The target is a helix-turn-helix (HTH) domain-containing protein from Archaea: MPLSNTTTRDDFSGRYTTEFPLSDFIEAIESLGLASTQDIAEEVGCSYDLAYRRLKELREKGEIEGRKIGNTYHWIPTSE

The starting binder is a nanobody of 112 residues: EVQLVESGGGLVQAGGSLRLSCVASGITVSTAALAWYRQPPGNERDWVATIVNDATQYADSVKGRFTVSRDNAKNTLYLQMNSLEPEDTATYYCWDYGNEIWGQGTLVTVSS

The predicted pose of the binder on its target:
Amino acid sequence: MPLSNTTTRDDFSGRYTTEFPLSDFIEAIESLGLASTQDIAEEVGCSYDLAYRRLKELREKGEIEGRKIGNTYHWIPTSE
Amino acid sequence: EVQLVESGGGLVQAGGSLRLSCVASGITVSTAALAWYRQPPGNERDWVATIVNDATQYADSVKGRFTVSRDNAKNTLYLQMNSLEPEDTATYYCWDYGNEIWGQGTLVTVSS
Repeated sequence: MPLSNTTTRDDFSGRYTTEFPLSDFIEAIESLGLASTQDIAEEVGCSYDLAYRRLKELREKGEIEGRKIGNTYHWIPTSE
Repeated sequence: EVQLVESGGGLVQAGGSLRLSCVASGITVSTAALAWYRQPPGNERDWVATIVNDATQYADSVKGRFTVSRDNAKNTLYLQMNSLEPEDTATYYCWDYGNEIWGQGTLVTVSS
């Protein structure tokens, strides 16, 4: 899975937020399966907050589901 | 039933400090994934800092000046803001990622 070549993985600045496309998160979920926001952030190489925002967007589009397991929110591709 | 209540905002001169509090009910601060956000006048809500499992992450614009901490006995999240600049003027919000709940906000105004 190649990452987009940026000069920095600037997940702590708004300046580069558009360089983490939704496809990176879809690929991460497909690779990990049921995964927490933290697991996905680590796989993609971005901040927790940026990962959450992208995952929420995918959930709102119906491409993934979120579920709370214990105290941790997890993400999974929509069935079917 | 989950509620987040921010306090501690006010008017402060540039270079000054403030500590914001976010008192939680209906969740346990020590195990929650929480964040501070801010909304400057003019509508953009910007991420400030996140705490998950005692790990903290900060936006570049505040790194080295702001520190997140918790007091688990009081079920409270804090934001210590030092070396404040006029650009830090905003309404500051506490956010709970797990329940997707905002607090009502506390206004910080930094005058030059």

Both chains are numbered sequentially, with no antibody numbering scheme. The site centers on a helical stretch of the target carrying Tyr48, Asp49, Tyr52 and Arg59, with Phe12, Gln38 and the strand residues Lys68 and Tyr73 around it. The nanobody meets it with its CDR loops and part of its framework.

Every structure and every effect on binding described here comes from computation, not experiment. Each step makes a pair of substitutions in the baseline, the best design up to that point.

## Step 1: Y58D and Y97W

The binder's Tyr58, in CDR2, only grazes target Phe12. Its Tyr97, in CDR3, lies against target Tyr48, Asp49 and Tyr52 and hydrogen-bonds to Asp49. With Y58D and Y97W, the binder is predicted to fall far short of the baseline.

No reliable pose emerges. Tryptophan is bulkier than tyrosine and lacks its hydroxyl, so it may fit poorly here, though the new charge at 58 could also be responsible.

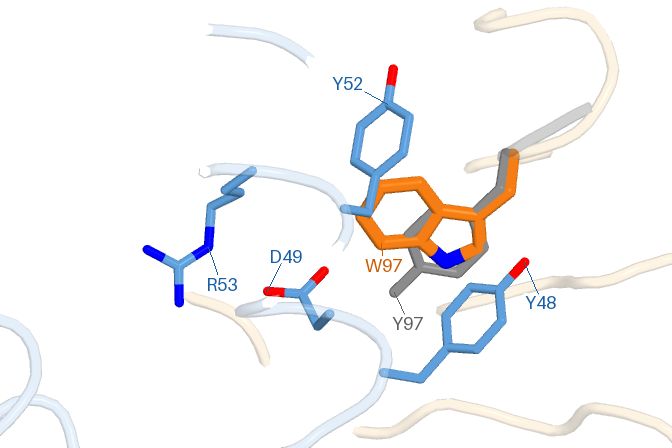
Y97W overlaid on the baseline pose near target Tyr48, Asp49, Tyr52 and Arg53, with the old side chain gray, the new one orange and target residues blue. In every panel, a dashed line is a polar contact in that particular model; the text follows the consensus of the predictions, so the two can differ.

## Step 2: Y97P and G98V

This pair replaces Tyr97, with its bond to target Asp49, and neighboring Gly98, which brushes target Lys68 and Tyr73. Following Y97P and G98V, the modelled complex shows impaired binding.

The nanobody adopts a different pose. Pro97 meets target Leu34 and Ile69 and makes a backbone hydrogen bond to Arg67, while Val98 rests against Leu34 and Ile76. These largely hydrophobic contacts apparently cannot replace the original arrangement.

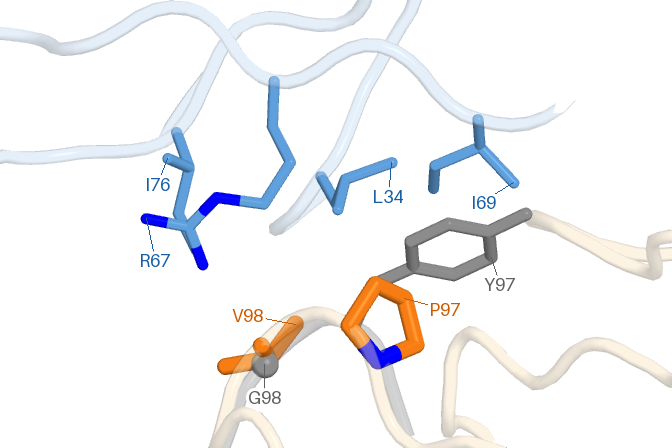
Y97P and G98V, with the two binders superimposed, near target Leu34, Arg67, Ile69 and Ile76.

## Step 3: Y58D and Y97F

Y58D again alters the residue grazing target Phe12, while Y97F keeps the ring beside Tyr48 and Tyr52 but deletes the hydroxyl. The predicted result is a large loss.

The complex cannot be modelled with confidence. Phenylalanine has no side-chain donor for Asp49, which suggests that a ring alone is insufficient, although Asp58 remains a suspect.

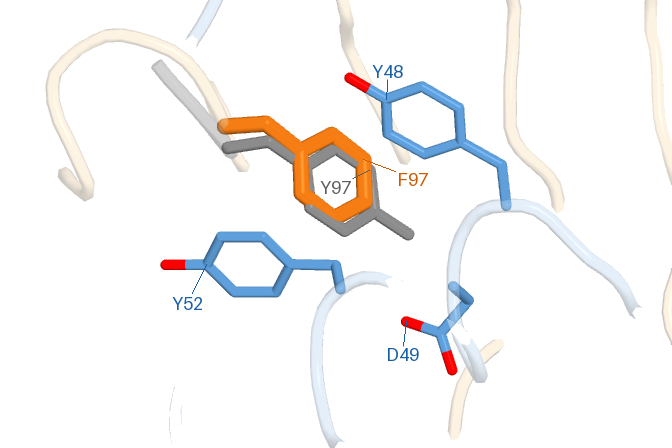
Y97F beside target Tyr48, Asp49 and Tyr52.

## Step 4: Y58T and Y97F

Tyr58, at the edge of target Phe12, now becomes a neutral threonine, and Tyr97 again gives up the hydroxyl that can bond to Asp49. With Y58T and Y97F, the predicted association deteriorates sharply.

Again there is no dependable pose. A negative charge at 58 is therefore not needed for the loss, which turns suspicion toward position 97.

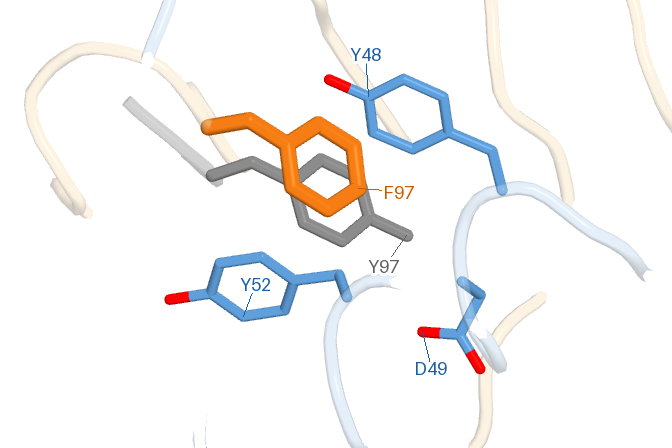
Y97F with target Tyr48, Asp49 and Tyr52 around it.

## Step 5: T31D and G98D

The binder's Thr31, in CDR1, lightly touches target Asn71, and Gly98 skims Lys68 and Tyr73. Engineered into the baseline, T31D and G98D tighten predicted binding.

Asp31 makes no lasting contact, but Asp98 settles against target Thr72 and hydrogen-bonds to the backbone of Tyr73. A short polar side chain suits an exposed strand backbone, so Asp98 is the likelier contributor, though it is not tested alone. Both substitutions join the baseline.

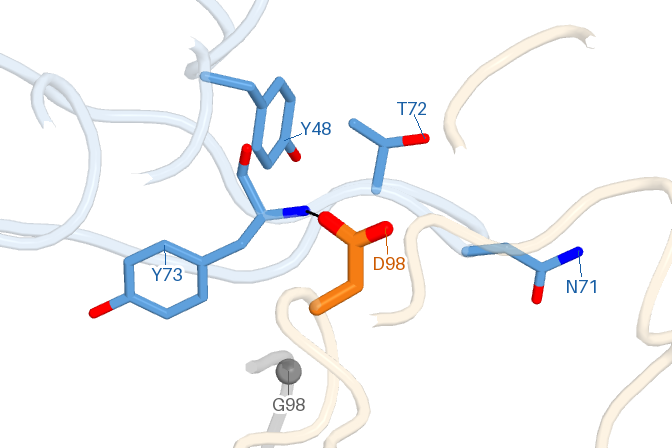
G98D among target Tyr48, Asn71, Thr72 and Tyr73.

## Step 6: T50S and Q57G

In CDR2, Thr50 rests against target Tyr48, while Gln57 touches Ser47 and hydrogen-bonds to the Tyr48 backbone. With T50S and Q57G, the binder is predicted to underperform the baseline.

The pose changes. Ser50 still reaches Tyr48, but Gly57 hardly does, and the hydrogen bond is gone. Trimming both side chains probably removes support that holds CDR2 in place.

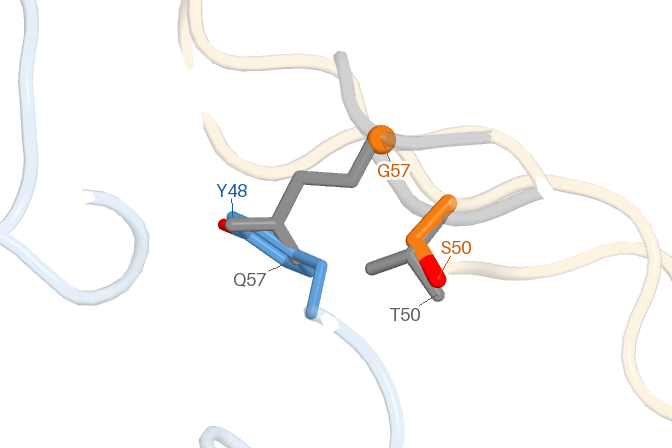
Q57G and T50S, with the two binders superimposed, beside target Tyr48.

## Step 7: Y97F and E100K

Tyr97 bonds to target Asp49. Further along CDR3, Glu100 lies against target Tyr52, hydrogen-bonds to it and forms a salt bridge with Arg59. Following Y97F and E100K, computed binding is severely impaired.

No credible pose is found. Lysine would bring a positive charge toward Arg59, turning attraction into repulsion, but the missing hydroxyl at 97 could be enough by itself.

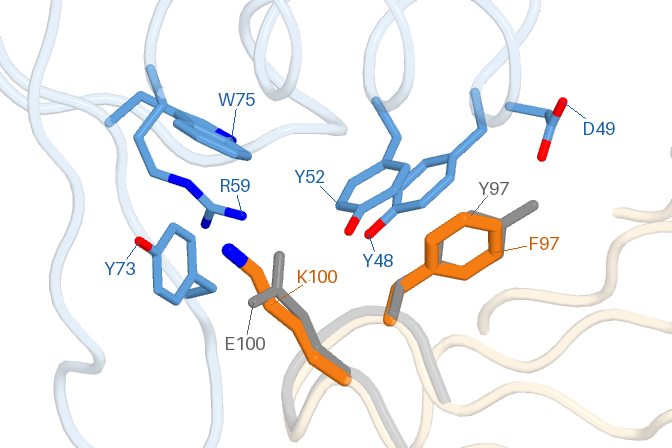
Y97F and E100K overlaid on the baseline pose near target Tyr48, Asp49, Tyr52 and Arg59.

## Step 8: A33L and E100W

Ala33, in CDR1, sits against target Tyr48, and Glu100 links Tyr52 and Arg59. The prediction for A33L and E100W is a large loss.

The binder has no clear placement. Leucine may crowd Tyr48 where a methyl group fits, and tryptophan cannot form the salt bridge. Either could account for the result.

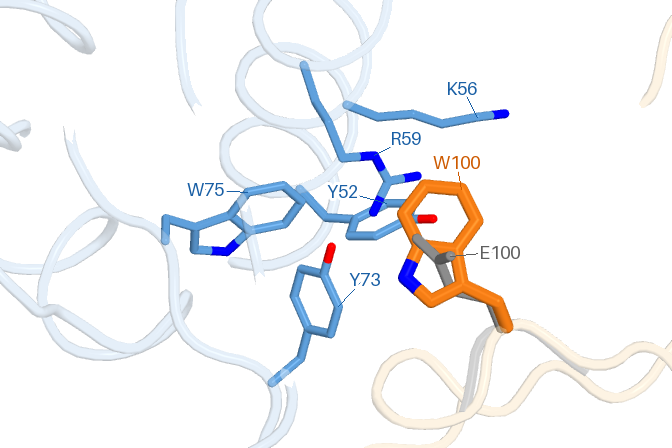
E100W overlaid on the baseline pose near target Tyr52, Lys56, Arg59, Tyr73 and Trp75.

## Step 9: W95Y and Y97F

The CDR3 aromatics Trp95 and Tyr97 both contact target Tyr52, and Tyr97 also reaches Tyr48 and Asp49. With W95Y and Y97F, the modelled association weakens greatly.

Both positions stay aromatic, yet the pose is uncertain. A smaller ring at 95 may cover Tyr52 less well, but since Y97F accompanies other large losses, this says little about Trp95.

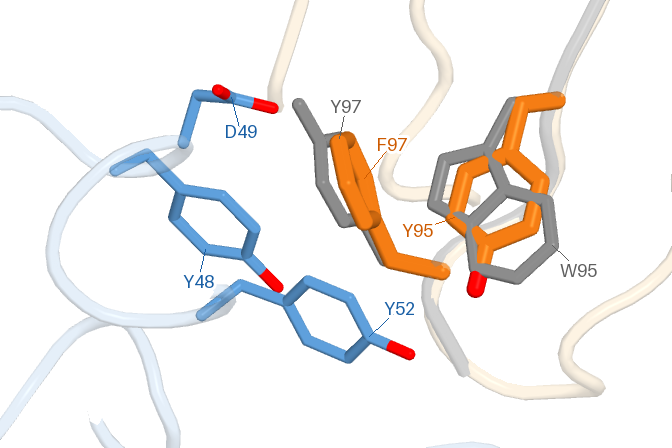
Y97F and W95Y overlaid on the baseline pose near target Tyr48, Asp49 and Tyr52.

## Step 10: Y97I and E100Y

Tyr97 and Glu100 both touch target Tyr52, and they pair with Asp49 and Arg59 respectively. Introduced into the baseline, Y97I and E100Y loosen predicted binding dramatically.

No trustworthy complex results. Isoleucine has neither ring nor hydroxyl, and tyrosine lacks glutamate's charge, so both target charges presumably lose their CDR3 partners.

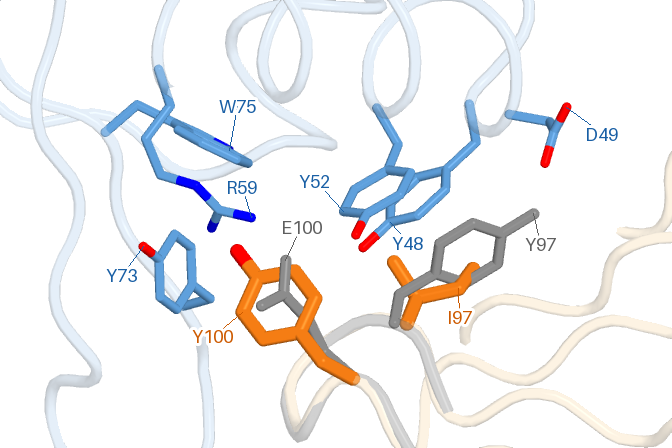
Y97I and E100Y overlaid on the baseline pose near target Tyr48, Asp49, Tyr52 and Arg59.

## Step 11: Y58G and Y97F

In the current baseline, Tyr58 has no persistent target contact, while Tyr97 still bonds to Asp49. With Y58G and Y97F, the binder is expected to perform far below the baseline.

The pose is again unresolved. Aspartate, threonine and glycine at 58 all give the same result alongside Phe97. The lost hydroxyl is the simplest explanation, although Tyr58 could matter to the nanobody's own structure.

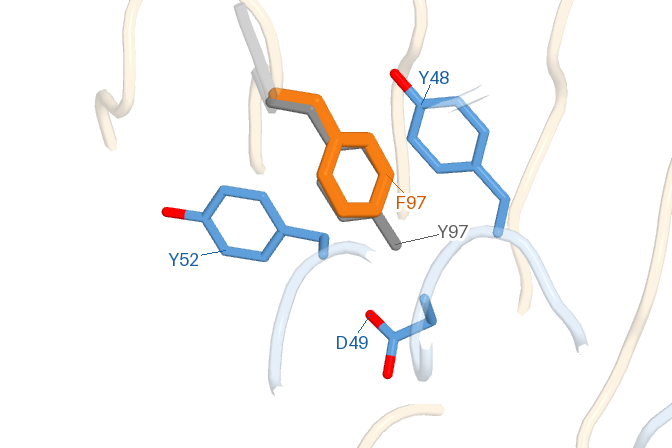
Y97F overlaid on the baseline pose near target Tyr48, Asp49 and Tyr52.

## Step 12: N99D and E100Q

The binder's Asn99 hydrogen-bonds to target Lys68, and Glu100 engages Tyr52 and Arg59. Following N99D and E100Q, which move a negative charge one position along CDR3, the complex shows much weaker predicted binding.

The pose shifts. Asp99 gains a salt bridge with Lys68, but Gln100 only brushes Tyr52, Arg59 and Tyr73. Glutamine is nearly the same shape as glutamate, so the charge at 100 seems to matter, and the new bridge evidently does not compensate.

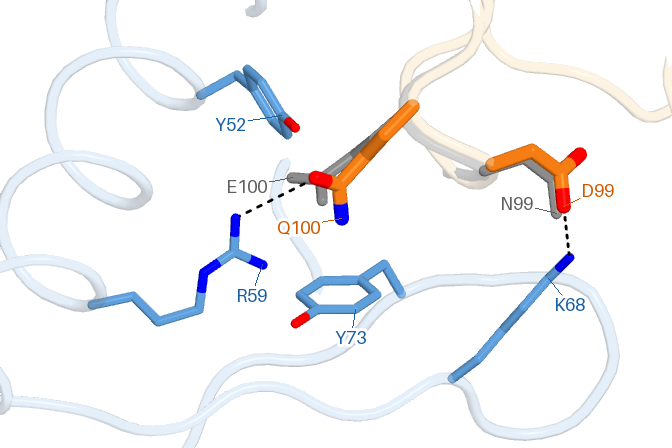
E100Q and N99D near target Tyr52, Arg59, Lys68 and Tyr73.

## Step 13: T56E and E100N

Thr56, in CDR2, makes no consistent contact with the target, whereas Glu100 holds Tyr52 and Arg59. For T56E and E100N, the computed verdict is a large loss.

There is no convincing pose. Asparagine is shorter than glutamate and neutral, so it is unlikely to keep hold of Arg59, though Glu56 may also play a part.

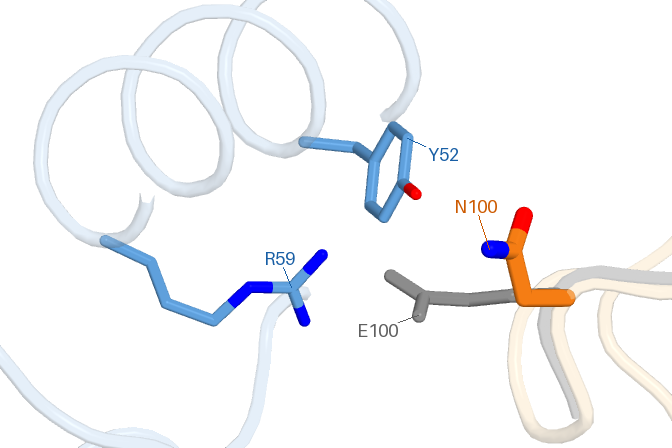
E100N overlaid on the baseline pose near target Tyr52 and Arg59.

## Step 14: T56V and Y97H

Thr56 lacks a steady partner, and Tyr97 sits among target Tyr48, Asp49 and Tyr52. With T56V and Y97H, the predicted association deteriorates steeply.

The binder cannot be placed reliably. Histidine can donate a hydrogen bond, but its shorter reach may keep it from Asp49. Position 97 seems to need tyrosine's length as well as its polarity, with the caveat that Val56 is not tested separately.

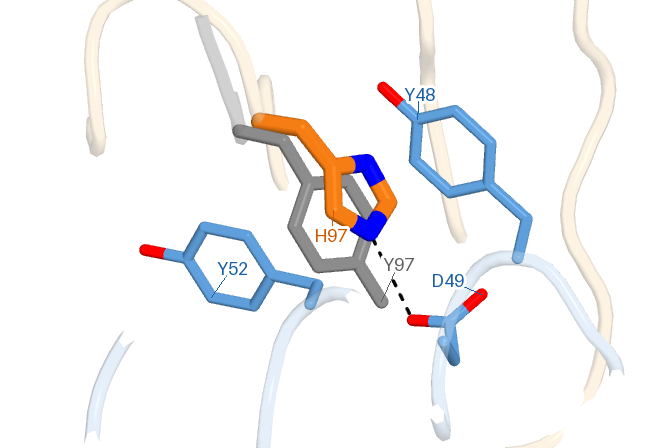
Y97H beside target Tyr48, Asp49 and Tyr52.

## Step 15: A55I and T56I

Neither Ala55 nor Thr56, both in CDR2, holds a lasting contact with the target. Built into the baseline, A55I and T56I strengthen predicted binding.

The two isoleucines make no steady contact either, so the interface does not explain the gain. Their branched side chains might favor a useful CDR2 shape, but that is conjecture. Both are carried into the baseline.

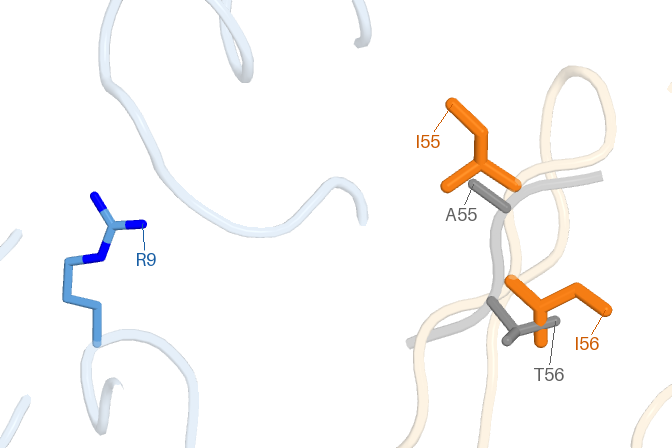
T56I and A55I shown with target Arg9.

## Step 16: N99L and E100Q

Asn99 bonds to target Lys68, and Glu100 to Tyr52 and Arg59. With N99L and E100Q, the binder is predicted to trail the baseline by a wide margin.

No well-defined pose remains. Leucine's side chain cannot hydrogen-bond to Lys68, and glutamine cannot form a salt bridge with Arg59, so this end of CDR3 probably loses much of its polar attachment.

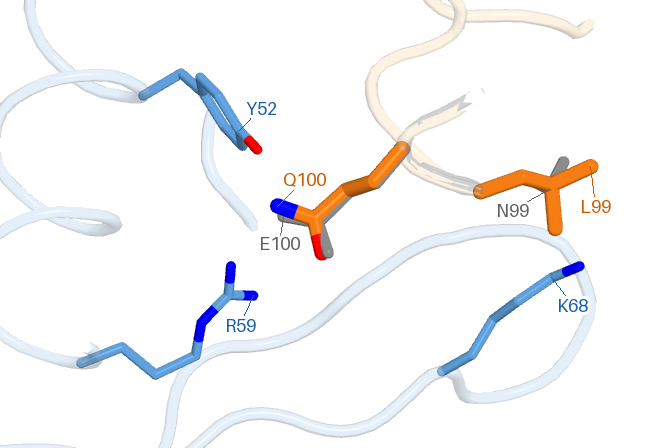
E100Q and N99L overlaid on the baseline pose near target Tyr52, Arg59 and Lys68.

## What the target wants

The best design is the one from step 15, carrying T31D, G98D, A55I and T56I: EVQLVESGGGLVQAGGSLRLSCVASGITVSDAALAWYRQPPGNERDWVATIVNDIIQYADSVKGRFTVSRDNAKNTLYLQMNSLEPEDTATYYCWDYDNEIWGQGTLVTVSS

It is predicted to bind far better than the starting nanobody, and its interface is modelled with confidence.

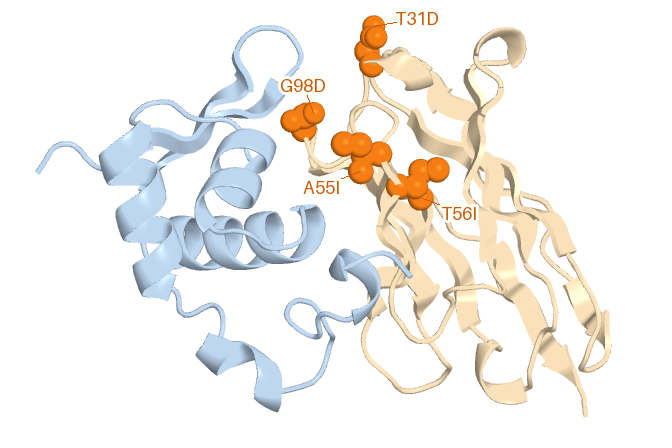
The whole final complex, with the target pale blue, the binder pale orange and side chains that differ from the start as orange spheres.

The predictions favor a CDR3 that matches the target's charges while covering its tyrosines. That means tyrosine at 97, with a ring for target Tyr48 and Tyr52 and a hydroxyl for Asp49, and glutamate at 100 for Tyr52 and Arg59. Every variant replacing either one fares worse, although each also carries a second substitution. Nearby, the binder's Trp95 covers Tyr52, Asn99 bonds to Lys68, and Asp98 lies along target Asn71, Thr72 and Tyr73, bonding to the backbone.

Around target Tyr48, the models favor keeping the binder's compact Ala33, Thr50 and Val52, with Gln57 reaching the backbone and Asn53 bonding to target Gln38. From the framework, Tyr37 bonds to target Asp49, and Trp47 covers Phe12 and Asp49.

The changes to avoid, on these predictions, are replacing Tyr97 even with another aromatic, neutralizing or reversing the charge at 100, and shrinking positions 50 and 57 together. The modelled gains come from positions that start with little or no target contact, leaving the established hydrogen bonds and salt bridge of CDR3 intact.